Client: The target is an S1 motif domain-containing protein from Actinomycetes: MGSLVVGRVVAIFNWGVIVDIGLSKVGLIDALYVDDEDKYEPGAEVAAYLESLDSMKDKYILRPPHQTSLAERLRNKGYDV

The starting antibody Fv, numbered sequentially along each chain, is: VH: QVQLQQPGAELVKPGASVKLSCKASGYTFILYSINWVKQRPGQGLEWIGNILSFNGRTNYNERFKSKATLTVDTSSSTAYMQLSSLTSDDSAVYYCARDMRQEGGFDYWGQGTLVTVSA VL: EIVMTQAAPSVPVTPGESVSISCRSSKSLQIIDGVSYLYWFLQRPGQSPQLLIYRNTNRASGVPDRFSGSGSGTAFTLRISRVEAEDVGVYYCLQELELPATFGAGTKLELK

The two are predicted to dock like this:
Amino acid sequence: MGSLVVGRVVAIFNWGVIVDIGLSKVGLIDALYVDDEDKYEPGAEVAAYLESLDSMKDKYILRPPHQTSLAERLRNKGYDV
Amino acid sequence: QVQLQQPGAELVKPGASVKLSCKASGYTFILYSINWVKQRPGQGLEWIGNILSFNGRTNYNERFKSKATLTVDTSSSTAYMQLSSLTSDDSAVYYCARDMRQEGGFDYWGQGTLVTVSA
Amino acid sequence: EIVMTQAAPSVPVTPGESVSISCRSSKSLQIIDGVSYLYWFLQRPGQSPQLLIYRNTNRASGVPDRFSGSGSGTAFTLRISRVEAEDVGVYYCLQELELPATFGAGTKLELK
């Protein structure tokens, strides 16, 4: 985990972006990592860090390289993690 | 216990605007999207749009893009929908619903606000 | 826009029996992970909708195991075994794969 992977956008949901990363499970960029300036399109190539595997949701959790961790993004909004 | 609290009813005149509230409690508001859904009496459900509380990012159903404006106030854990230029076609129940993180689906719903547009 | 079709506007049932409710989508809701992103809701008379099934086959929290979802791609079924009086209401399917999110027109479950 923590590796940079390259994948292809498969679906864009209100709750996140599903990415084919060439592994047995798909990747998910959580919507919490998607700001207004971030543009994702089906079929587009993307790079992201493998942050974790969520076994309950059966997906790899991905962080785009231009984003800080979710914990930092929450702290920047005034939340105590 | 997750709750989305909505006022029960709003009576408004044609041509006016109304701002509907959806106050969230029992969860960390900023982590979830709020969806808005219209239901006319005796009719089915129509998705209006959603807003991510984290950053205010919205998506609108094109049919409602000139009718509805979605906002959030994270300090009060409240989502809002303003409906403009009201006509009798806007008379309906309007629900807010939370999107389930990373799974999708609207796992908690408000009780709905009945908007009645009458002269 | 993906059209969701629930061909039956109502389905009568005798308490204790099983029933199936169908939903079809105009485009496949299955993506490369083999999962169909289809959601089922129940709206009981006078109440808000309640999530029953997420991602086609998963029961939402607190939903009895007599509710199950099946199907894939473009054709989906909600099965309700041993129907109870509290199951009366309108059942909706939903997709969020493409914006706008769309519901089926609903299928009303009625006691005979």

Consultant: Every structure and change in binding discussed here is a prediction, not a measurement.

Client: What happens with heavy-chain N55R and light-chain Y37K?

Consultant: The pair ranks far worse, so the starting design remains the template. In it, CDR-H2 N55 hydrogen-bonds to the backbone of target V34, and CDR-L1 Y37 rests against target F13 and W15. The variant has no reliable pose. Trading a ring for a charge beside aromatic residues may be costly, but the two mutations cannot be separated.

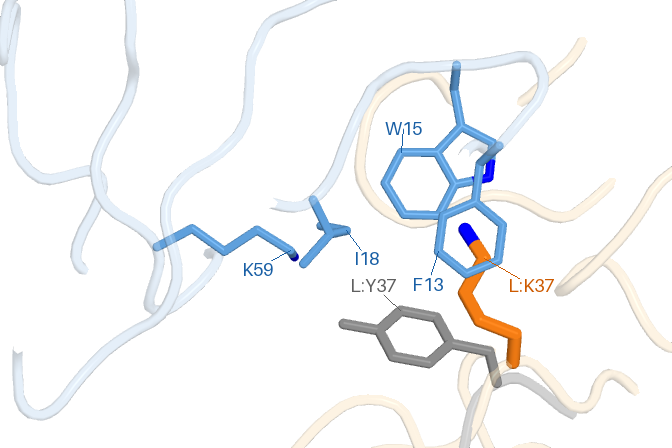
Light-chain Y37K is laid onto the earlier design's pose near target F13 and W15, with the old side chain gray, the new one orange and the target blue. In every panel, a dashed line is a polar contact in that particular model; some don't hold up in repeat predictions, and the text doesn't count them.

Client: How about heavy-chain I30E, L31Y and F54E?

Consultant: Computed binding goes down sharply. In CDR-H1, E30 swaps packing against target K77 and Y79 for a salt bridge and a hydrogen bond, while Y31 reaches beyond target L74 to L70 and V81. E54 forms salt bridges with target R73 and K77, but loses the phenylalanine's packing there and its backbone hydrogen bond. Heavy-chain N55 also loses its bond. Exposed charge pairs may repay little of the lost nonpolar contact.

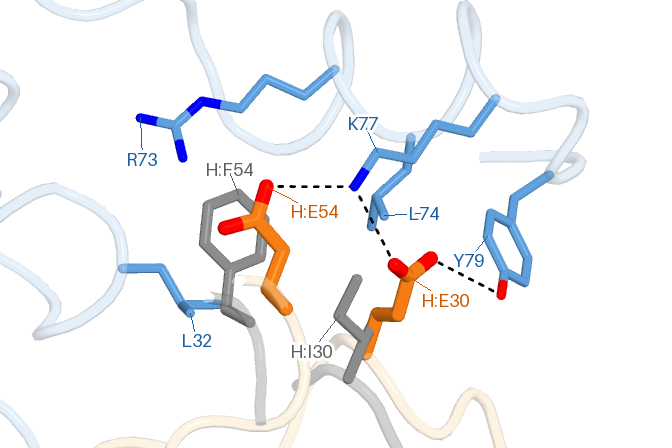
Heavy-chain F54E and I30E are shown with target L32, R73, K77 and Y79.

Client: And light-chain L97F alone?

Consultant: It ranks about the same and is not kept. Either side chain at this CDR-L3 position lies against target F13, so the ring finds no new partner.

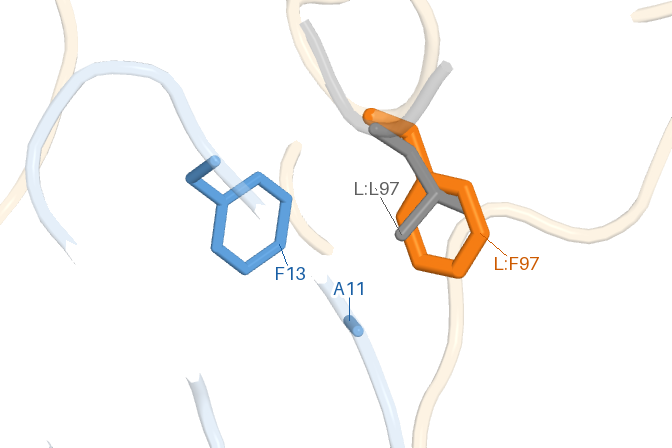
Light-chain L97F is shown with target A11 and F13.

Client: What about heavy-chain L31F and F54T with light-chain Y39T?

Consultant: The predicted effect is strongly negative, and the pose becomes uncertain. In the template, L31 meets target L74, F54 covers target L32, R73 and K77, and Y39 only grazes target W15. Threonine may be too small to replace F54, though any of the three could contribute.

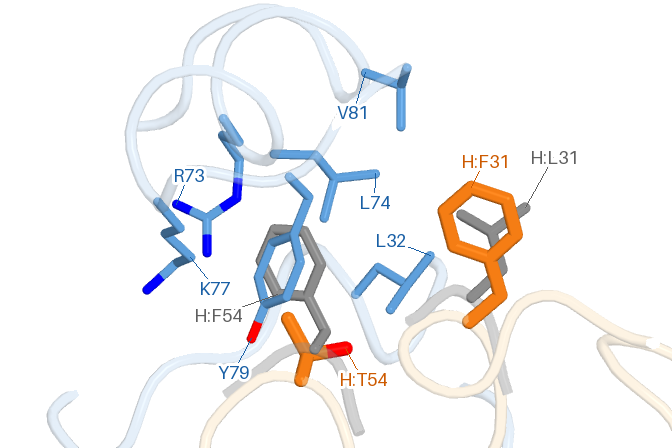
Heavy-chain F54T and L31F are shown with target L32, R73, L74 and K77.

Client: Suppose heavy-chain F54L comes with heavy-chain R57Y?

Consultant: That is predicted to diminish binding greatly. L54 keeps target L32 and K77 but loses R73 and the backbone hydrogen bond to K77. Y57 leans on target D36 instead of bonding to the backbone of D35. CDR-H2 gives up contacts at both positions, so neither can be singled out.

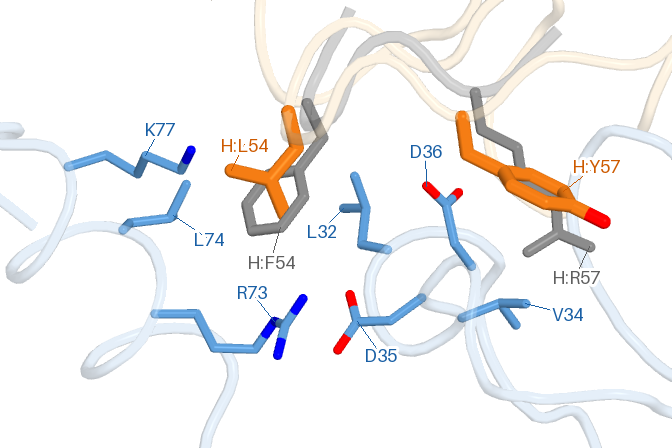
Heavy-chain F54L and R57Y are shown with target L32, D35, D36, R73 and K77.

Client: What do heavy-chain Q102D and E103D do with light-chain I31V?

Consultant: They rank worse. In CDR-H3, Q102 hydrogen-bonds to target D30 and, through backbone, to K59; aspartate loses those bonds and puts a negative charge beside D30. The shorter V31 scarcely reaches target V10, A11 and I18, a nonpolar strand surface that isoleucine covers. Those losses seem to outweigh the salt bridge D103 gains with target K57.

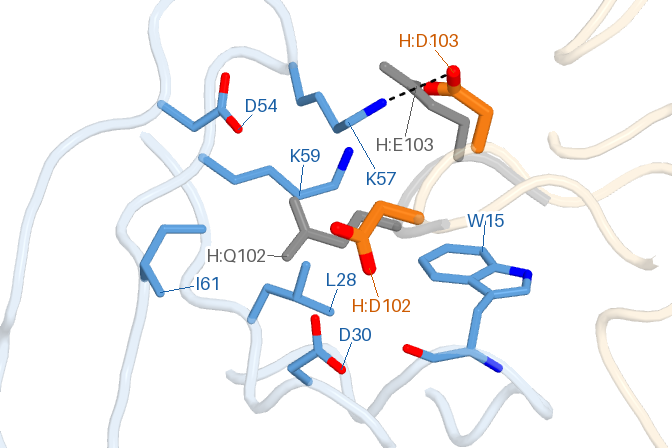
Heavy-chain Q102D and E103D are shown with target L28, D30, K57 and K59.

Client: And heavy-chain I30V, L31D and N55V?

Consultant: Computed binding goes down. V30 keeps target Y79 but loses K77, D31 hardly meets target L74, and V55 has no side-chain donor for the target's V34 backbone. Heavy-chain R57 gains a salt bridge to target D36, apparently too little to offset the thinner packing and lost hydrogen bonds.

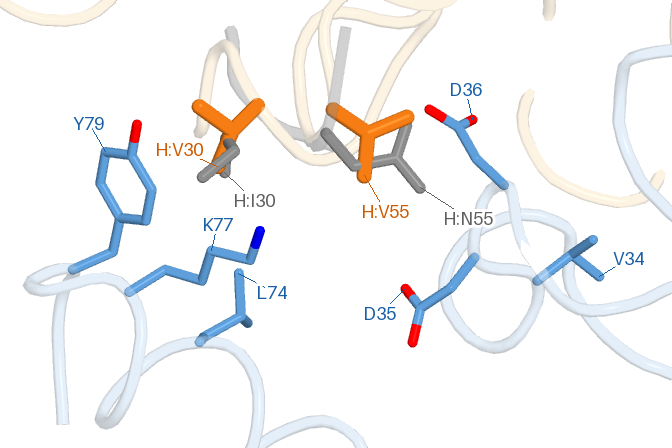
Heavy-chain I30V and N55V are shown with target V34, D35, K77 and Y79.

Client: What does light-chain Y37V do by itself?

Consultant: Its predicted effect is negative. Valine still touches target F13 but no longer W15, and light-chain I31 slips off target V10. This single mutation suggests that position 37 needs the reach of a large ring to span both aromatic residues.

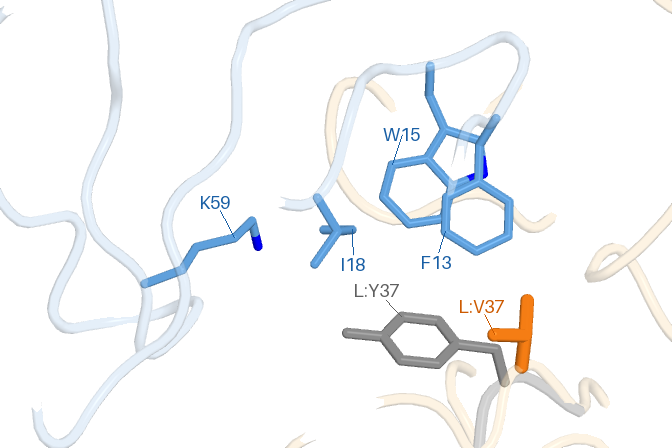
Light-chain Y37V is shown with target F13 and W15.

Client: How does a step with heavy-chain L31Y, N50Q and D99Y fare?

Consultant: It ranks far worse, with no dependable pose. In the template, N50 hydrogen-bonds to target N14, D99 sits just at the edge of target N14 and W15, and L31 meets target L74. All three replacements are larger, so crowding is plausible but unconfirmed.

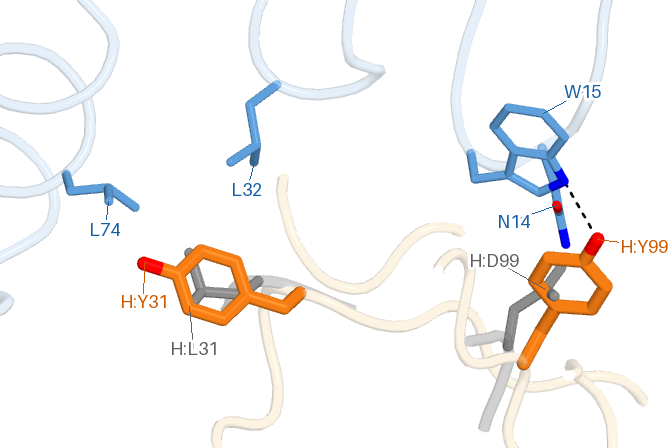
Heavy-chain L31Y and D99Y are shown with target N14, W15 and L74.

Client: What about light-chain I31Q and Y37L?

Consultant: Computed binding goes down steeply. Polar Q31 gives up the packing on target V10, A11 and I18, and L37, like valine, reaches target F13 but misses W15. Light-chain L97 also loses F13. The likely cost is a weaker hold across this hydrophobic patch.

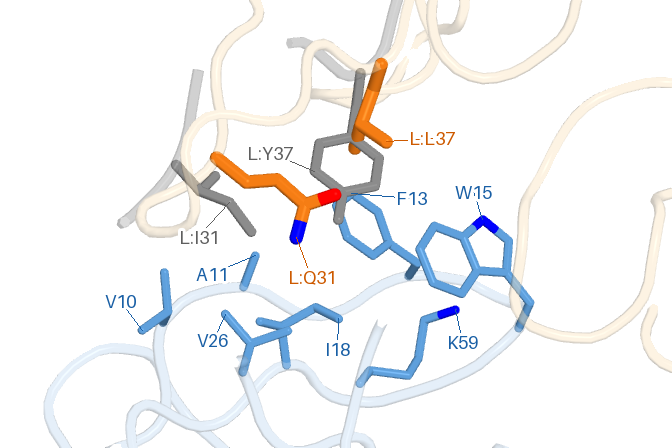
Light-chain Y37L and I31Q are shown with target V10, A11, F13, W15 and I18.

Client: And light-chain L99R?

Consultant: It is predicted to boost binding and becomes the template. Leucine in CDR-L3 only brushes target N14, whereas arginine hydrogen-bonds to it. Heavy-chain N50 loses its own bond to N14, and heavy-chain N55 gains one to target D35. A long hydrogen-bond donor appears to suit this polar loop residue.

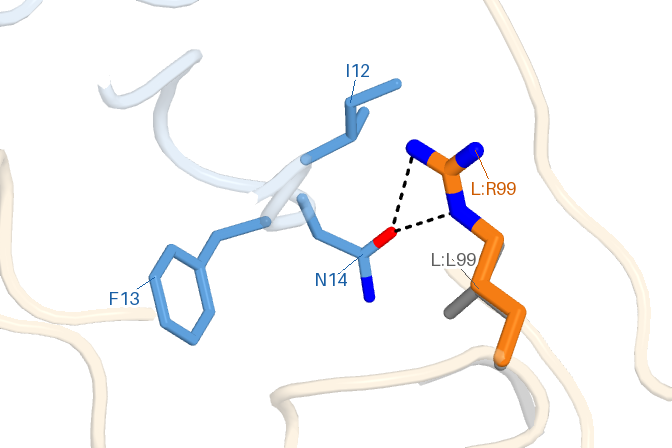
Light-chain L99R is shown with target I12, F13 and N14.

Client: What follows from heavy-chain Q102G with light-chain L97F and E98Y?

Consultant: The combination ranks worse than the new template. Glycine removes the side chain that lies against target L28 and hydrogen-bonds to D30. F97 touches target A11 as well as F13, and position 98 has no lasting contact either way. The missing glutamine is the likeliest cause.

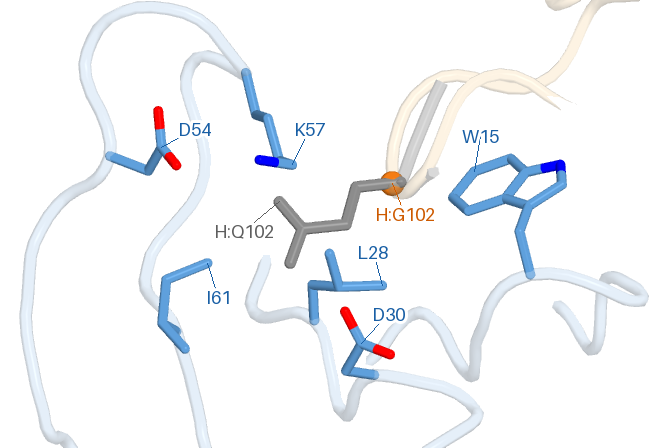
Heavy-chain Q102G is shown with target L28, D30 and K57.

Client: And light-chain L97F and E98Y with heavy-chain D99E?

Consultant: The predicted effect is positive, and all three join the template. The longer E99 settles against target W15, and heavy-chain E103 gains a salt bridge to target K59. As in the previous step, F97 covers target A11 and F13, Y98 has no stable partner, and heavy-chain N59 bonds to target N14. The contrast points to keeping Q102, adding E99, or both.

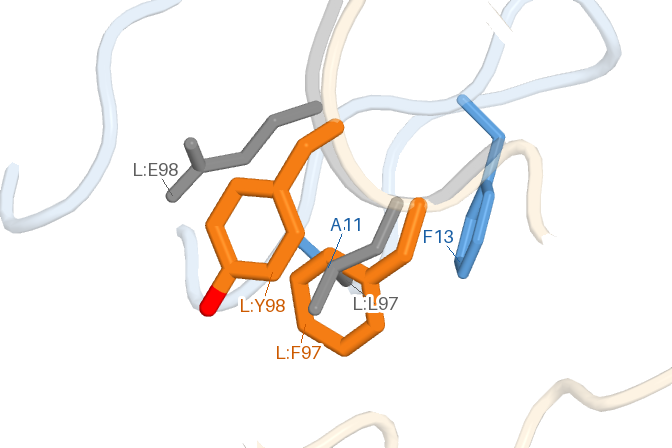
Light-chain L97F and E98Y are shown with target A11 and F13.

Client: What about light-chain I32A and P100Q?

Consultant: Computed binding goes up, and both are carried forward. A32 still meets target D20, and Q100 only skims target N14. The larger shift is nearby: light-chain Y98 and R99 form backbone-to-backbone hydrogen bonds with target I12, and light-chain I31 regains target V10, although R99's earlier bond to N14 and light-chain E96's to W15 go. Removing proline may free CDR-L3 to pair with the strand, but neither mutation appears alone.

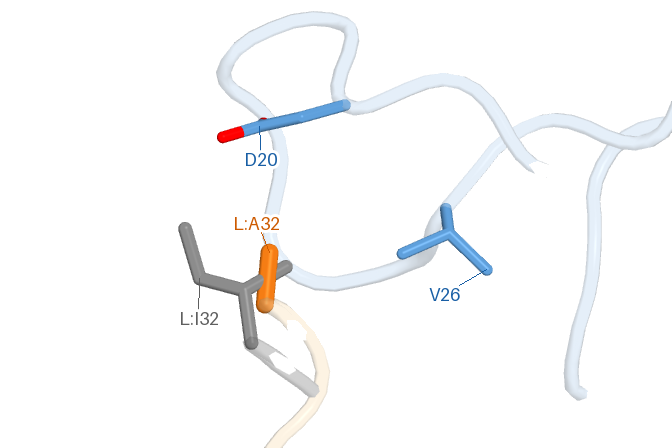
Light-chain I32A is shown with target D20 and V26.

Client: How does light-chain Y54F compare?

Consultant: Computed binding is essentially unchanged, so the template stays. This framework tyrosine touches target M56 and phenylalanine does not, suggesting that the contact is worth little.

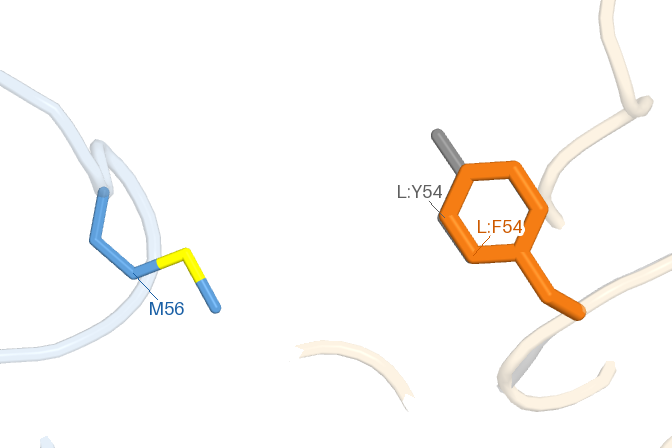
Light-chain Y54F is shown with target M56.

Client: And heavy-chain R57P?

Consultant: The predicted effect is neutral, and it is not adopted. Proline loses arginine's hydrogen bonds to the backbone of target V34 and D35. New contacts may compensate: heavy-chain N55 bonds to target D35, while heavy-chain I30 and Q102 reach target L74 and I61, respectively.

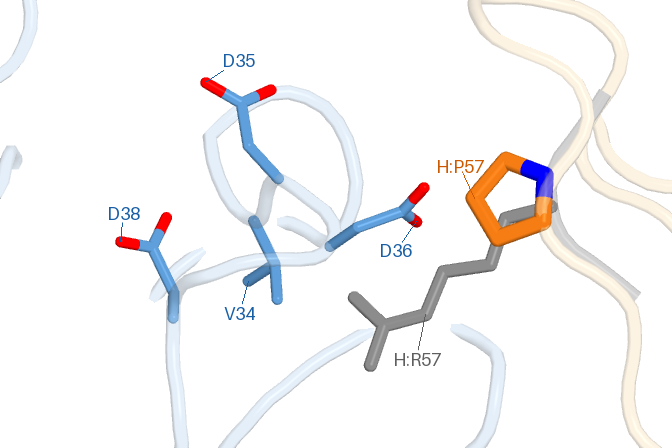
Heavy-chain R57P is shown with target V34, D35 and D36.

Client: What about heavy-chain S33V and F54L with light-chain D33E?

Consultant: They rank level with the template and are left out. Heavy-chain position 33 stays marginal to target N14, and light-chain E33 loses target V26. L54 gives up target R73 and the backbone bond but keeps L32, L74 and K77, while heavy-chain L31 and L52 close in on L32. Leucine thus seems tolerable here, so it need not explain the earlier drop alongside R57Y.

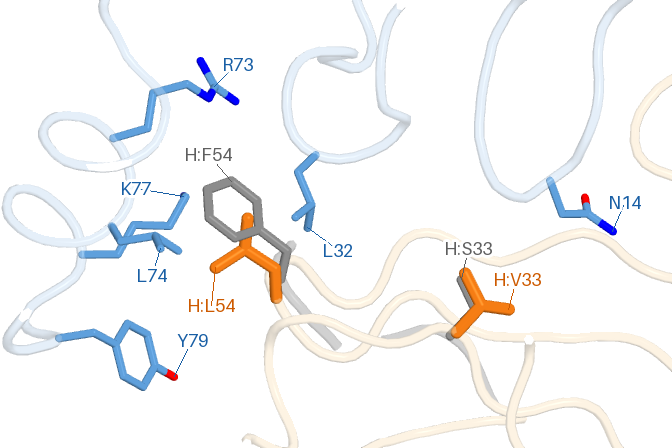
Heavy-chain F54L and S33V are shown with target N14, L32, R73, L74 and K77.

Client: And heavy-chain G104S with light-chain Y54T and R99G?

Consultant: That set is predicted to diminish binding. S104 gains a hydrogen bond to target W15, but T54 loses target M56, and G99 loses arginine's packing along target I12, F13 and N14 and its backbone bonds. Heavy-chain Q102 and E103 also lose their bonds to target K59. Since the M56 contact seems dispensable, R99G is a likelier cause than Y54T, though G104S may contribute.

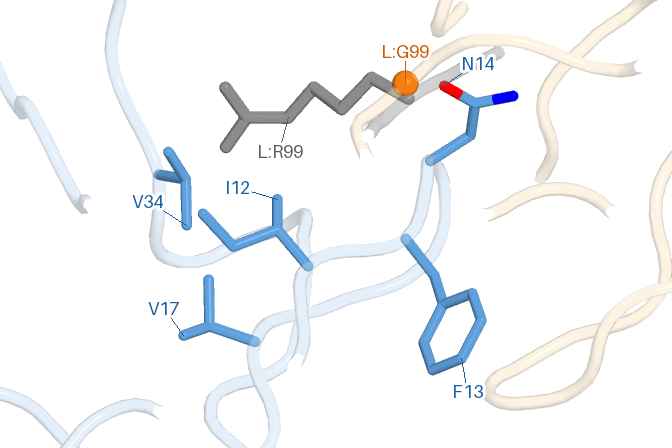
Light-chain R99G is shown with target I12, F13 and N14.

Client: Which design comes out best?

Consultant: The template carrying heavy-chain D99E and light-chain I32A, L97F, E98Y, L99R and P100Q. It ranks far better than the start, with a confidently predicted interface. Its sequence is: VH: QVQLQQPGAELVKPGASVKLSCKASGYTFILYSINWVKQRPGQGLEWIGNILSFNGRTNYNERFKSKATLTVDTSSSTAYMQLSSLTSDDSAVYYCAREMRQEGGFDYWGQGTLVTVSA VL: EIVMTQAAPSVPVTPGESVSISCRSSKSLQIADGVSYLYWFLQRPGQSPQLLIYRNTNRASGVPDRFSGSGSGTAFTLRISRVEAEDVGVYYCLQEFYRQATFGAGTKLELK

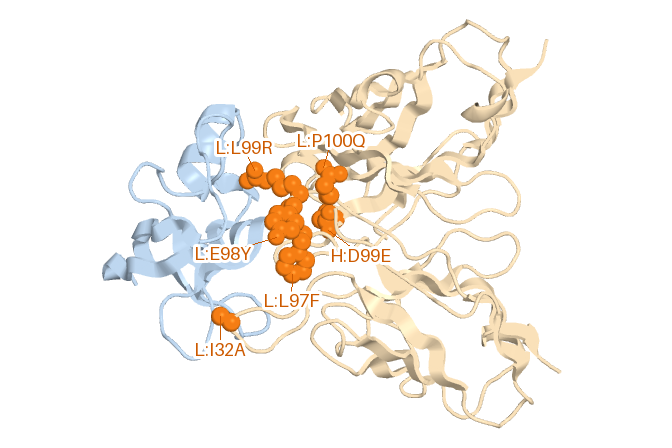
The whole final complex is shown with the target pale blue, the binder pale orange and the side chains that differ from the start as orange spheres.

Client: So what does this target want from a binder?

Consultant: The predictions favor nonpolar cover over target V10, A11, F13, W15 and I18, supplied by isoleucine at light-chain 31, an aromatic ring at 37 and leucine or phenylalanine at 97. Beside that, they favor light-chain arginine 99 along target I12 to N14, with the CDR-L3 backbone pairing to I12.

In the heavy chain, they favor sizeable hydrophobic residues at 30, 31 and 54 against target L32, L74, K77 and Y79. In CDR-H3, the best design sets E99 against target W15, R101 and a neutral hydrogen-bonding Q102 against D30, and E103 against K59.

Light-chain 54 and heavy-chain 57 tolerate some change. The predictions argue against shrinking light-chain Y37 and, from combined mutations, against trading hydrophobic packing for charge, placing an acid beside target D30, or cutting heavy-chain Q102 or light-chain R99 down to glycine.